# Side-chain changes in a minibinder against a phage protein

A phenylalanine on a loop marked the binding site of the target, a phage protein, and both helices of a 75-residue minibinder lay against it. All structures and binding effects described here were computed, and none was measured.

Target sequence: MINFDVQKELGYYSDEEAAGPIEMHHIVYRSHGGVDHFYSKIALPAGFHKGNRGPHLNKKTDKALKEAMQKELFAAFQEFATYDINAILTILQPENKRSREKICRQMEKTKNIAGEYKAEDIVRTLMGGRLH

Starting binder: QENDVLEFLEAFYELQKKYKKLIREALKKARKQGLNKNEAFAEIEELQAEYDREWDRIMNLVKLHEERRRRRRRQ

Predicted complex (target, then binder):
Amino acid sequence: MINFDVQKELGYYSDEEAAGPIEMHHIVYRSHGGVDHFYSKIALPAGFHKGNRGPHLNKKTDKALKEAMQKELFAAFQEFATYDINAILTILQPENKRSREKICRQMEKTKNIAGEYKAEDIVRTLMGGRLH
Amino acid sequence: QENDVLEFLEAFYELQKKYKKLIREALKKARKQGLNKNEAFAEIEELQAEYDREWDRIMNLVKLHEERRRRRRRQ
């Protein structure tokens, strides 16, 4: 899964990286269109999260997390040719009413045919408007 | 201790991996049986509720561990 695959790719966390509380990292930043749902966040130790190998200071780590999230979203939306808004919301399980409403607003602007969306268009929207 | 943090991270990872797989399998089962997406939704919502409860249990243990760690450092 996302954090275990990144952990294996980076090796073990150092003692300094494993220090501090566990933090939730938003893989797609809210300023870039990110919304809180089942696939949107990863638990990281604070030392790694804010450290030199973490997603804020290391472009390779950030890219790896985004690519992994994108793969998971494509896997989540692979069984049907298209999905309507109710199916999208059920699969994503947004964390609260505000997040649900934001996904709805984003999907209103997304390419569709009579309210039915293809997986690529859904994933691109959820990844902040582009695929990674 | 530091090993406890890694164990919590692994627990979160395994939990997420488990439920992502179960949700995908619910959708695949619905497709194979000719069911519409709505019939899969009830199962997915139940899986998400179970996930949330397990997540909260792990987070409560994390909070207790961090509180105990802070007390030891102050003493």

Besides that residue, Phe38, the target offered a hydrophobic strand surface around Ile22 and Ala43, an acidic loop residue at Glu79, and a helix carrying Thr90. Each mutant was made from the baseline, the best design up to that point.

## E2R/L9I/R31I

With E2R/L9I/R31I present, the binder's hold on the target was predicted to loosen. Binder Arg2 gained a salt bridge to target Asp15, but in helix 1, Ile9 lost target Tyr13, and Ile31 gave up the salt bridge and backbone hydrogen bond to target Glu79. Together, the losses may have outweighed the gain.

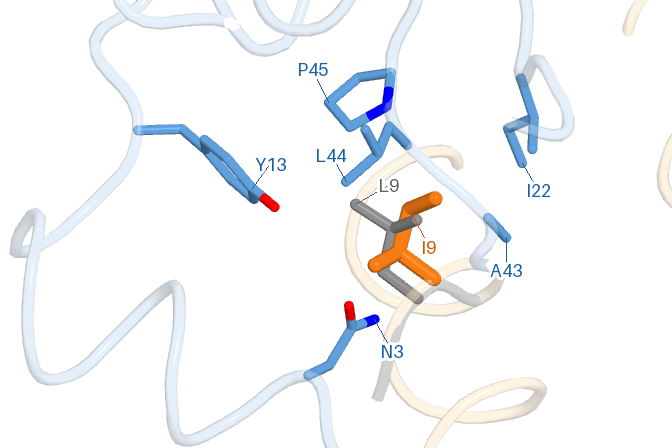
L9I, with the old side chain gray, the new one orange, and target residues including Tyr13, Ile22 and Ala43 blue. Only one of the repeated predictions is pictured each time, with dashes for its possible hydrogen bonds; a bond that most other predictions lack is treated as absent in the text.

## E2T/L9F/Q16Y

With E2T/L9F/Q16Y, computed binding came out weaker than the baseline's. Binder Thr2, Phe9 and Tyr16 made hydrogen bonds to target Asp15, Asn3 and Glu72, respectively, Phe9 through its backbone. However, binder Phe12 left target Ile22, and binder Lys20 left target Phe38 and Tyr39, suggesting that the new rings displaced their neighbors.

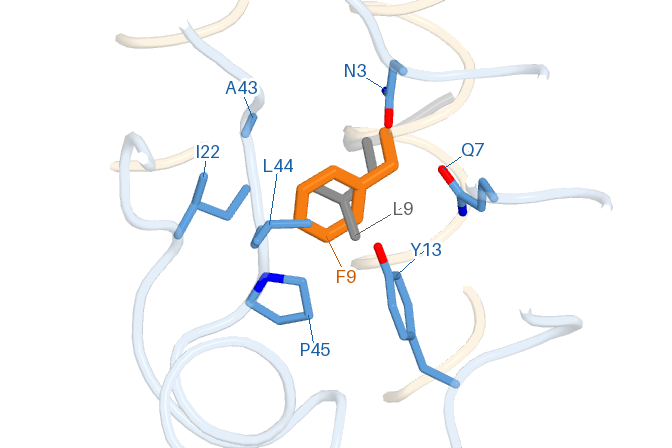
L9F beside target Asn3, Tyr13, Ile22 and Pro45.

## E2K/R24W/R69T

The prediction for E2K/R24W/R69T was weakened binding. Binder Trp24 traded target Ala75 for packing on Gln78 and a hydrogen bond to Glu79, while binder Arg31 lost target Phe80. The other changed positions had little contact before or after, and no clear cause emerged.

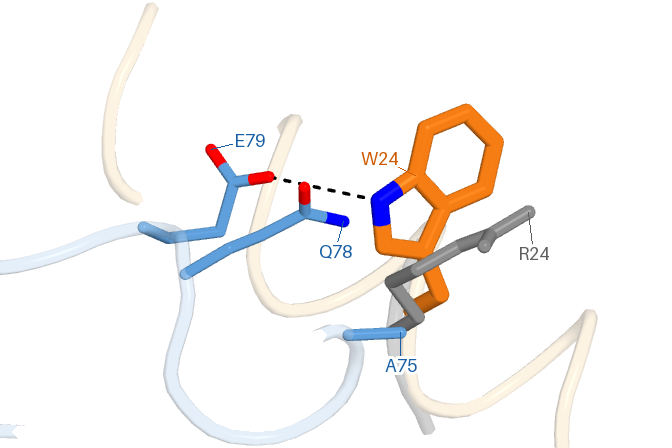
R24W near target Ala75, Gln78 and Glu79.

## V5T/Y19R/K28R

V5T/Y19R/K28R was modelled as favorable and became the baseline. In helix 1, Arg19 still lay against target Phe38 and added hydrogen bonds to Tyr39 and the Ile91 backbone. Binder Arg28 formed a salt bridge with target Glu79, while Thr5 only grazed target Ile22. Arginine's long stem and polar tip plausibly suited both spots, though no change was tested alone.

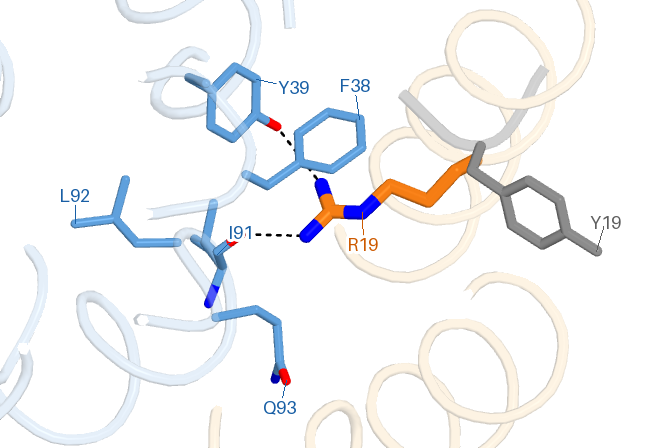
Y19R among target Phe38, Tyr39 and Ile91.

## L9H/F12Y/F41V

The L9H/F12Y/F41V mutant was predicted to perform worse than the baseline. Binder His9 lost target Ala43 but reached Tyr13 and Leu44, while binder Tyr12 settled against that alanine. In helix 2, Val41 kept target Thr90 but lost Asn86 and Ala87. These shifts did not single out a cause.

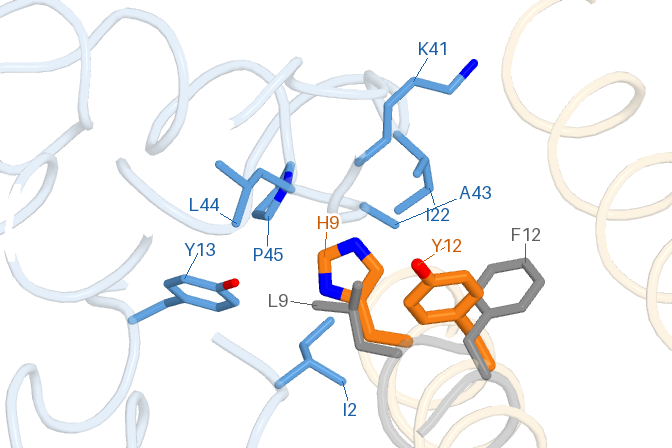
L9H/F12Y beside target Tyr13, Ile22 and Ala43.

## I23V/F41V

Given I23V/F41V, the binder's hold was expected to tighten, and both changes were carried forward. Binder Val23 brushed target Tyr39 and Ile91, where isoleucine had made no lasting contact, and Val41 retained target Ala87 and Thr90. Binder Lys17 and Lys20 gained target Met1, and Lys37 paired with target Glu116. The smaller side chains may have let the helices settle better.

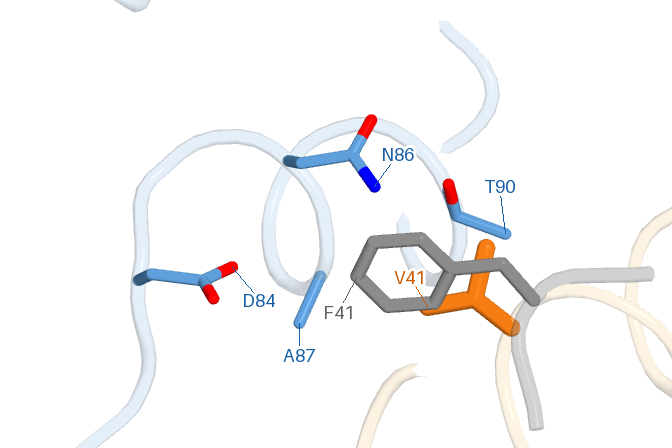
F41V against target Asn86, Ala87 and Thr90.

## Q16F/N36G/R72L

With Q16F/N36G/R72L, predicted binding came out about equal to the baseline, which was kept. Binder Phe16 added target Met1 to its Phe38 contact, but Arg19 lost its hydrogen bond to target Tyr39, possibly an even trade. Binder positions 36 and 72 stayed off the interface.

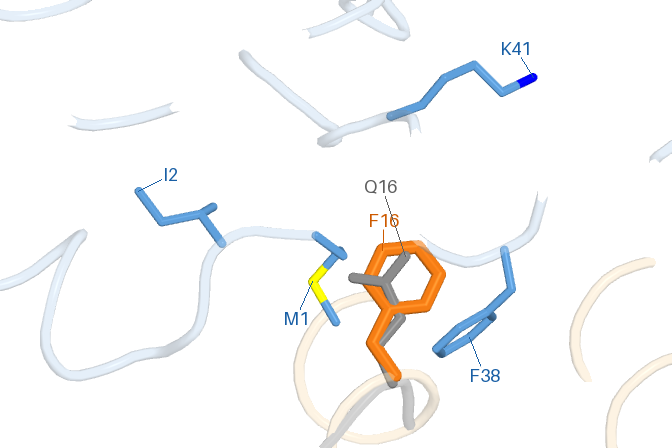
Q16F near target Met1 and Phe38.

## L9H/Q16F

For L9H/Q16F, the prediction was greatly weakened binding. Binder His9 exchanged leucine's packing on target Ile22, Ala43, Leu44 and Pro45 for a hydrogen bond to the Ala43 backbone. Binder Phe16 spread across the target's N-terminus, Tyr39 and Glu72, which apparently could not make up for the lost hydrophobic packing.

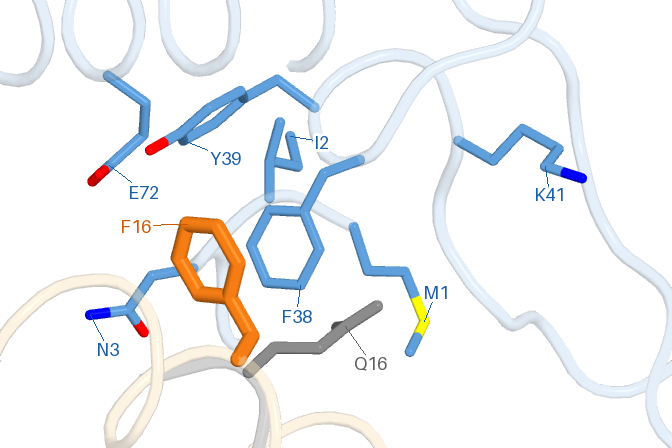
Q16F among target Met1, Phe38, Tyr39 and Glu72.

## F8L/Q48F/E66A

F8L/Q48F/E66A was computed to be unfavorable. Binder Leu8 made fuller contact with target Ile22, but Ala66 no longer reached target Pro21. Binder Phe48 stayed against target Gln93, a polar neighbor that may have offered an aromatic ring little.

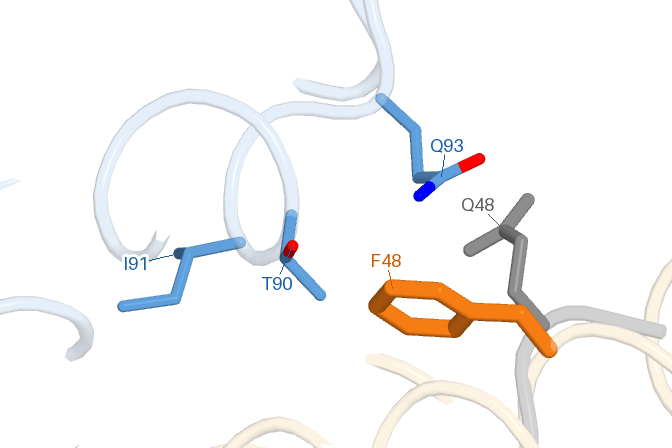
Q48F beside target Thr90, Ile91 and Gln93.

## Q16E/K20A/I44Q

The Q16E/K20A/I44Q mutant performed far worse than the baseline in the predictions. Binder Ala20 lost lysine's salt bridge to target Glu72 and most of its packing, and Gln44 lost isoleucine's contact with target Thr90. Binder Glu16 stayed on target Phe38, where its charge may have been unwelcome near target Glu72.

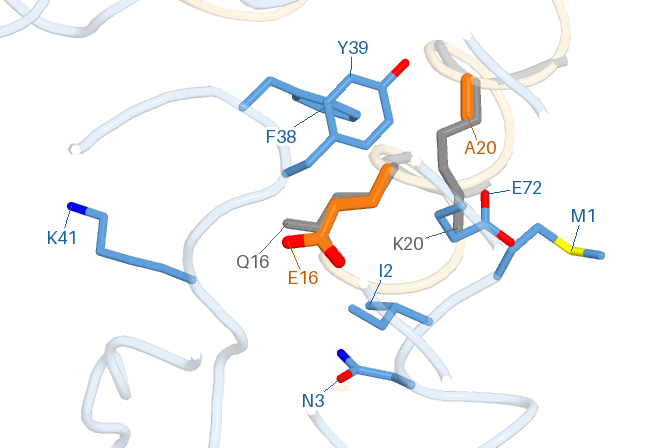
Q16E/K20A near target Met1, Phe38 and Glu72.

## L9H/K37L

With L9H/K37L in place, the binder's grip was predicted to hold steady. This time binder His9 packed against target Asn3, Tyr13 and Pro45 and hydrogen-bonded to Tyr13 and the Ala43 backbone, perhaps compensating for the missing leucine. Binder Leu37 lost its polar links to target Thr82 and Glu116 but kept Phe80 and Tyr83 and added Ala87.

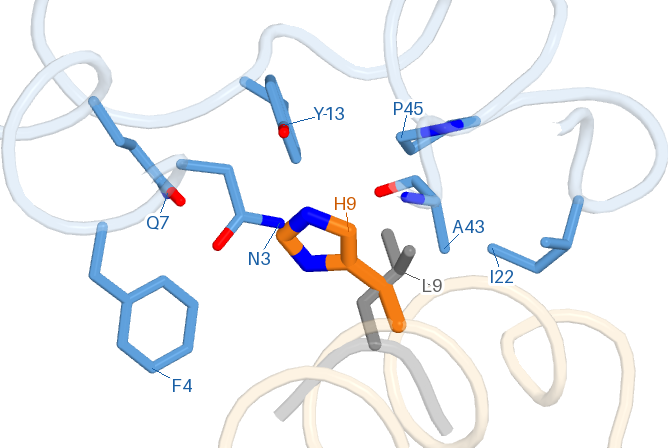
L9H among target Asn3, Tyr13, Ala43 and Pro45.

## Y51F/W55R

With Y51F/W55R, modelled binding came out level with the baseline. In helix 2, Phe51 covered target Phe38 as tyrosine had, suggesting that the hydroxyl was dispensable. Binder Arg55 lost tryptophan's contact with target Met24 at no evident net cost.

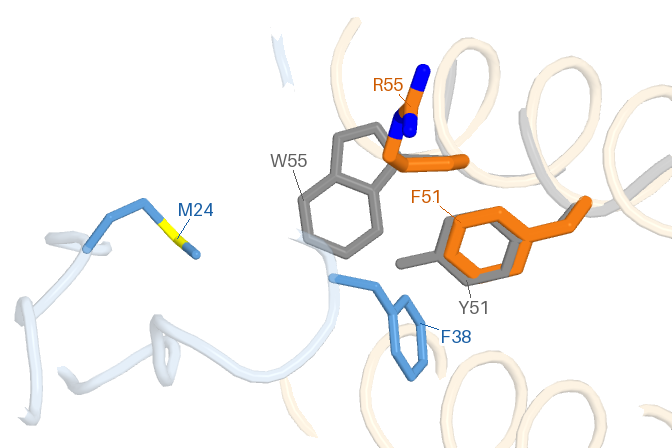
Y51F/W55R beside target Met24 and Phe38.

## L6E/F12Q

The prediction for L6E/F12Q was essentially unchanged binding. Binder Glu6 kept target Tyr13 but lost Ala18, and Gln12 only skimmed target Ile22, where phenylalanine had packed. These helix 1 positions therefore seemed to tolerate polar side chains.

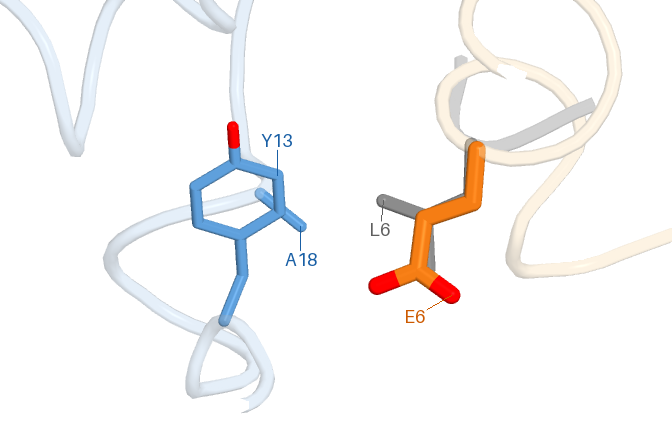
L6E near target Tyr13 and Ala18.

## K20A/E66K

K20A/E66K had no clear computed effect. Binder Ala20 kept target Phe38, and Lys66 eased away from target Pro21. The salt bridge to target Glu72 passed from binder Lys20 to Arg24, which may explain why K20A was tolerated here. Alternatively, Q16E or I44Q may have driven the earlier large loss.

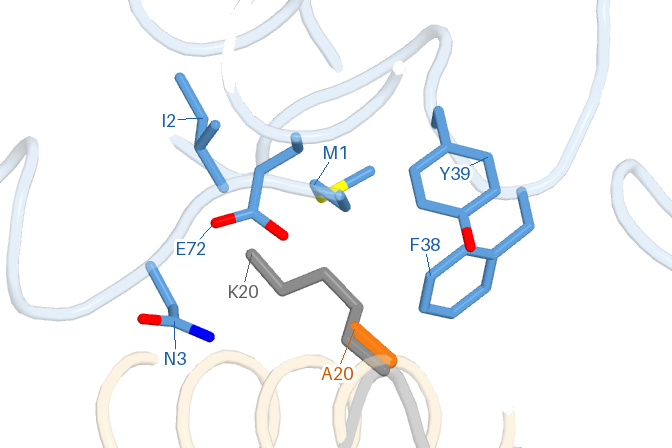
K20A beside target Met1, Phe38 and Glu72.

## K20I/R28V/R31N

The K20I/R28V/R31N mutant was predicted to perform on par with the baseline, despite losing salt bridges to target Glu72 and Glu79. Binder Ile20 still touched target Phe38, while Val28 and Asn31 stayed against target Glu79, the asparagine forming a hydrogen bond. Packing and a neutral donor apparently sufficed.

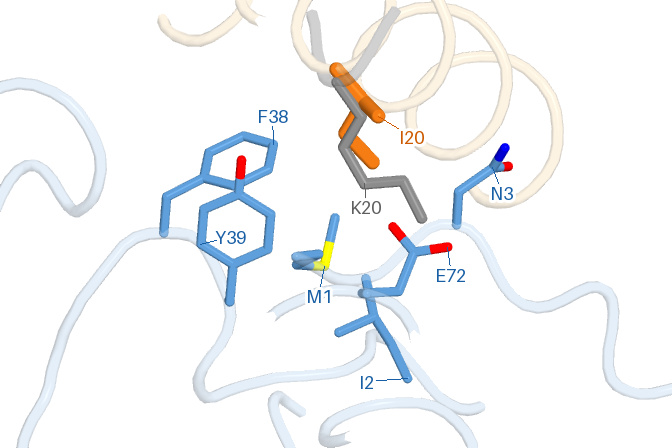
K20I near target Asn3, Phe38 and Glu72.

## E10N/L35R

Given E10N/L35R, the binder's hold was expected to stay about the same. Neither position, one in helix 1 and one in the connecting loop, made lasting contact with the target before or after.

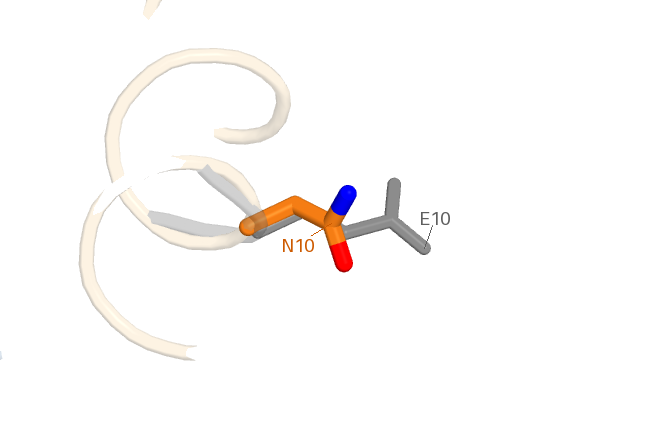
E10N, with no target residue close enough to be drawn.

## L6I/F12A

With L6I/F12A, computed binding roughly matched the baseline. Binder Ile6 kept target Ala18 but lost Tyr13, and Ala12 no longer reached target Ile22. This again suggested that the ring of binder Phe12 contributed little.

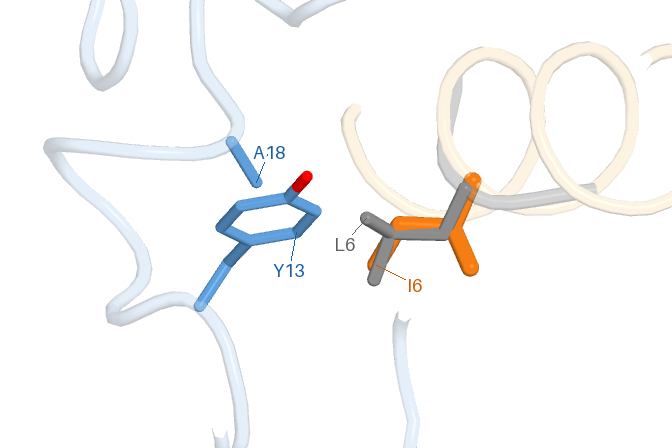
L6I beside target Tyr13 and Ala18.

## V23M/R31K/W55Y

For V23M/R31K/W55Y, the prediction was weaker binding. Binder Lys31 bonded to the backbone of target Glu79 but lost the salt bridge, and Tyr55 scarcely reached target Met24. Similar losses had been tolerated before, so the bulk of binder Met23, now against target Ile91, may have contributed.

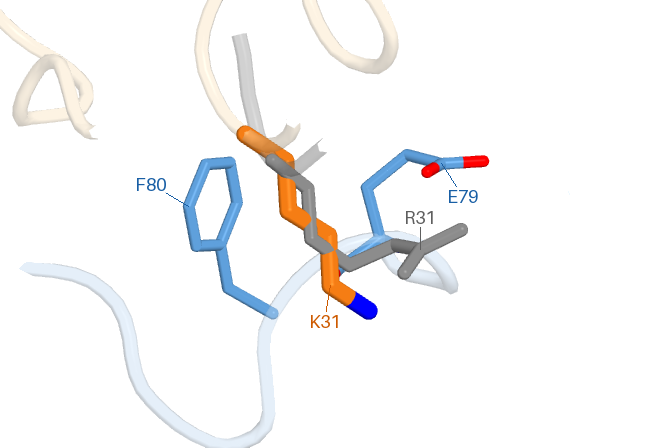
R31K near target Glu79 and Phe80.

## Q16W/R24W/K37M

Q16W/R24W/K37M was modelled as roughly neutral. Binder Trp16 added packing on target Glu72, and Trp24 moved from target Ala75 to Gln78 and Glu79. Binder Met37 kept target Phe80 and Tyr83 but lost the polar links to Thr82 and Glu116. Gains and losses may have cancelled.

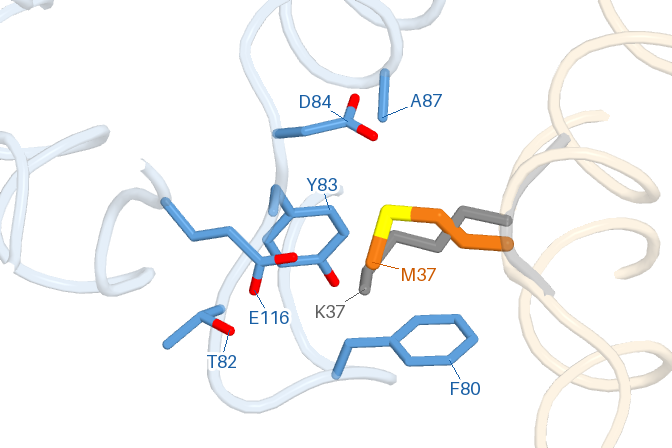
K37M among target Phe80, Tyr83, Ala87 and Glu116.

## The resulting design

The best design carried V5T/Y19R/I23V/K28R/F41V. It was predicted to bind far better than the starting binder, with a confidently modelled interface.

Final binder: QENDTLEFLEAFYELQKKRKKLVREALRKARKQGLNKNEAVAEIEELQAEYDREWDRIMNLVKLHEERRRRRRRQ

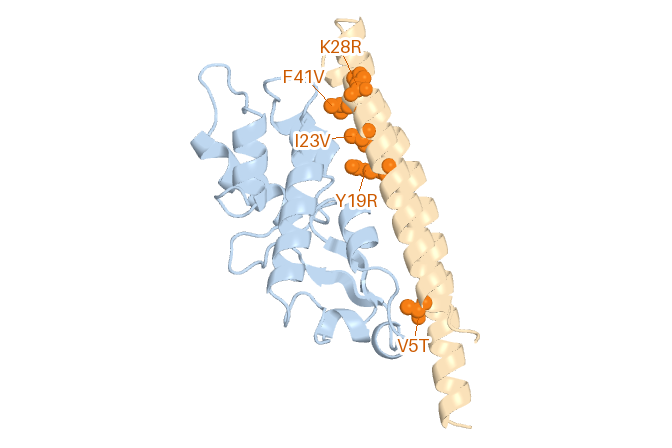
The whole final complex, with the target pale blue, the binder pale orange, and side chains that differ from the start as orange spheres.

## What the target wanted

The predictions favored binder arginines at 19, lying on target Phe38 and bonding to Tyr39 and Ile91, and at 28, pairing with target Glu79. They also favored small valines at binder positions 23 and 41. These gains came in groups, so individual credit remained uncertain.

The best design also kept binder Leu9 on the target's hydrophobic strands, Ile44 on target Thr90, and Arg31 at target Glu79. Binder position 37 accepted long side chains, charged or not, against target Phe80 and Tyr83, and binder position 51 accepted either tyrosine or phenylalanine. Binder positions 6 and 12 appeared permissive.

The predictions argued against stripping the packing from binder position 9, against combining an acid at 16 with alanine at 20 and a polar residue at 44, and, more tentatively, against extra bulk at 23. No mutant that introduced a new aromatic ring improved predicted binding.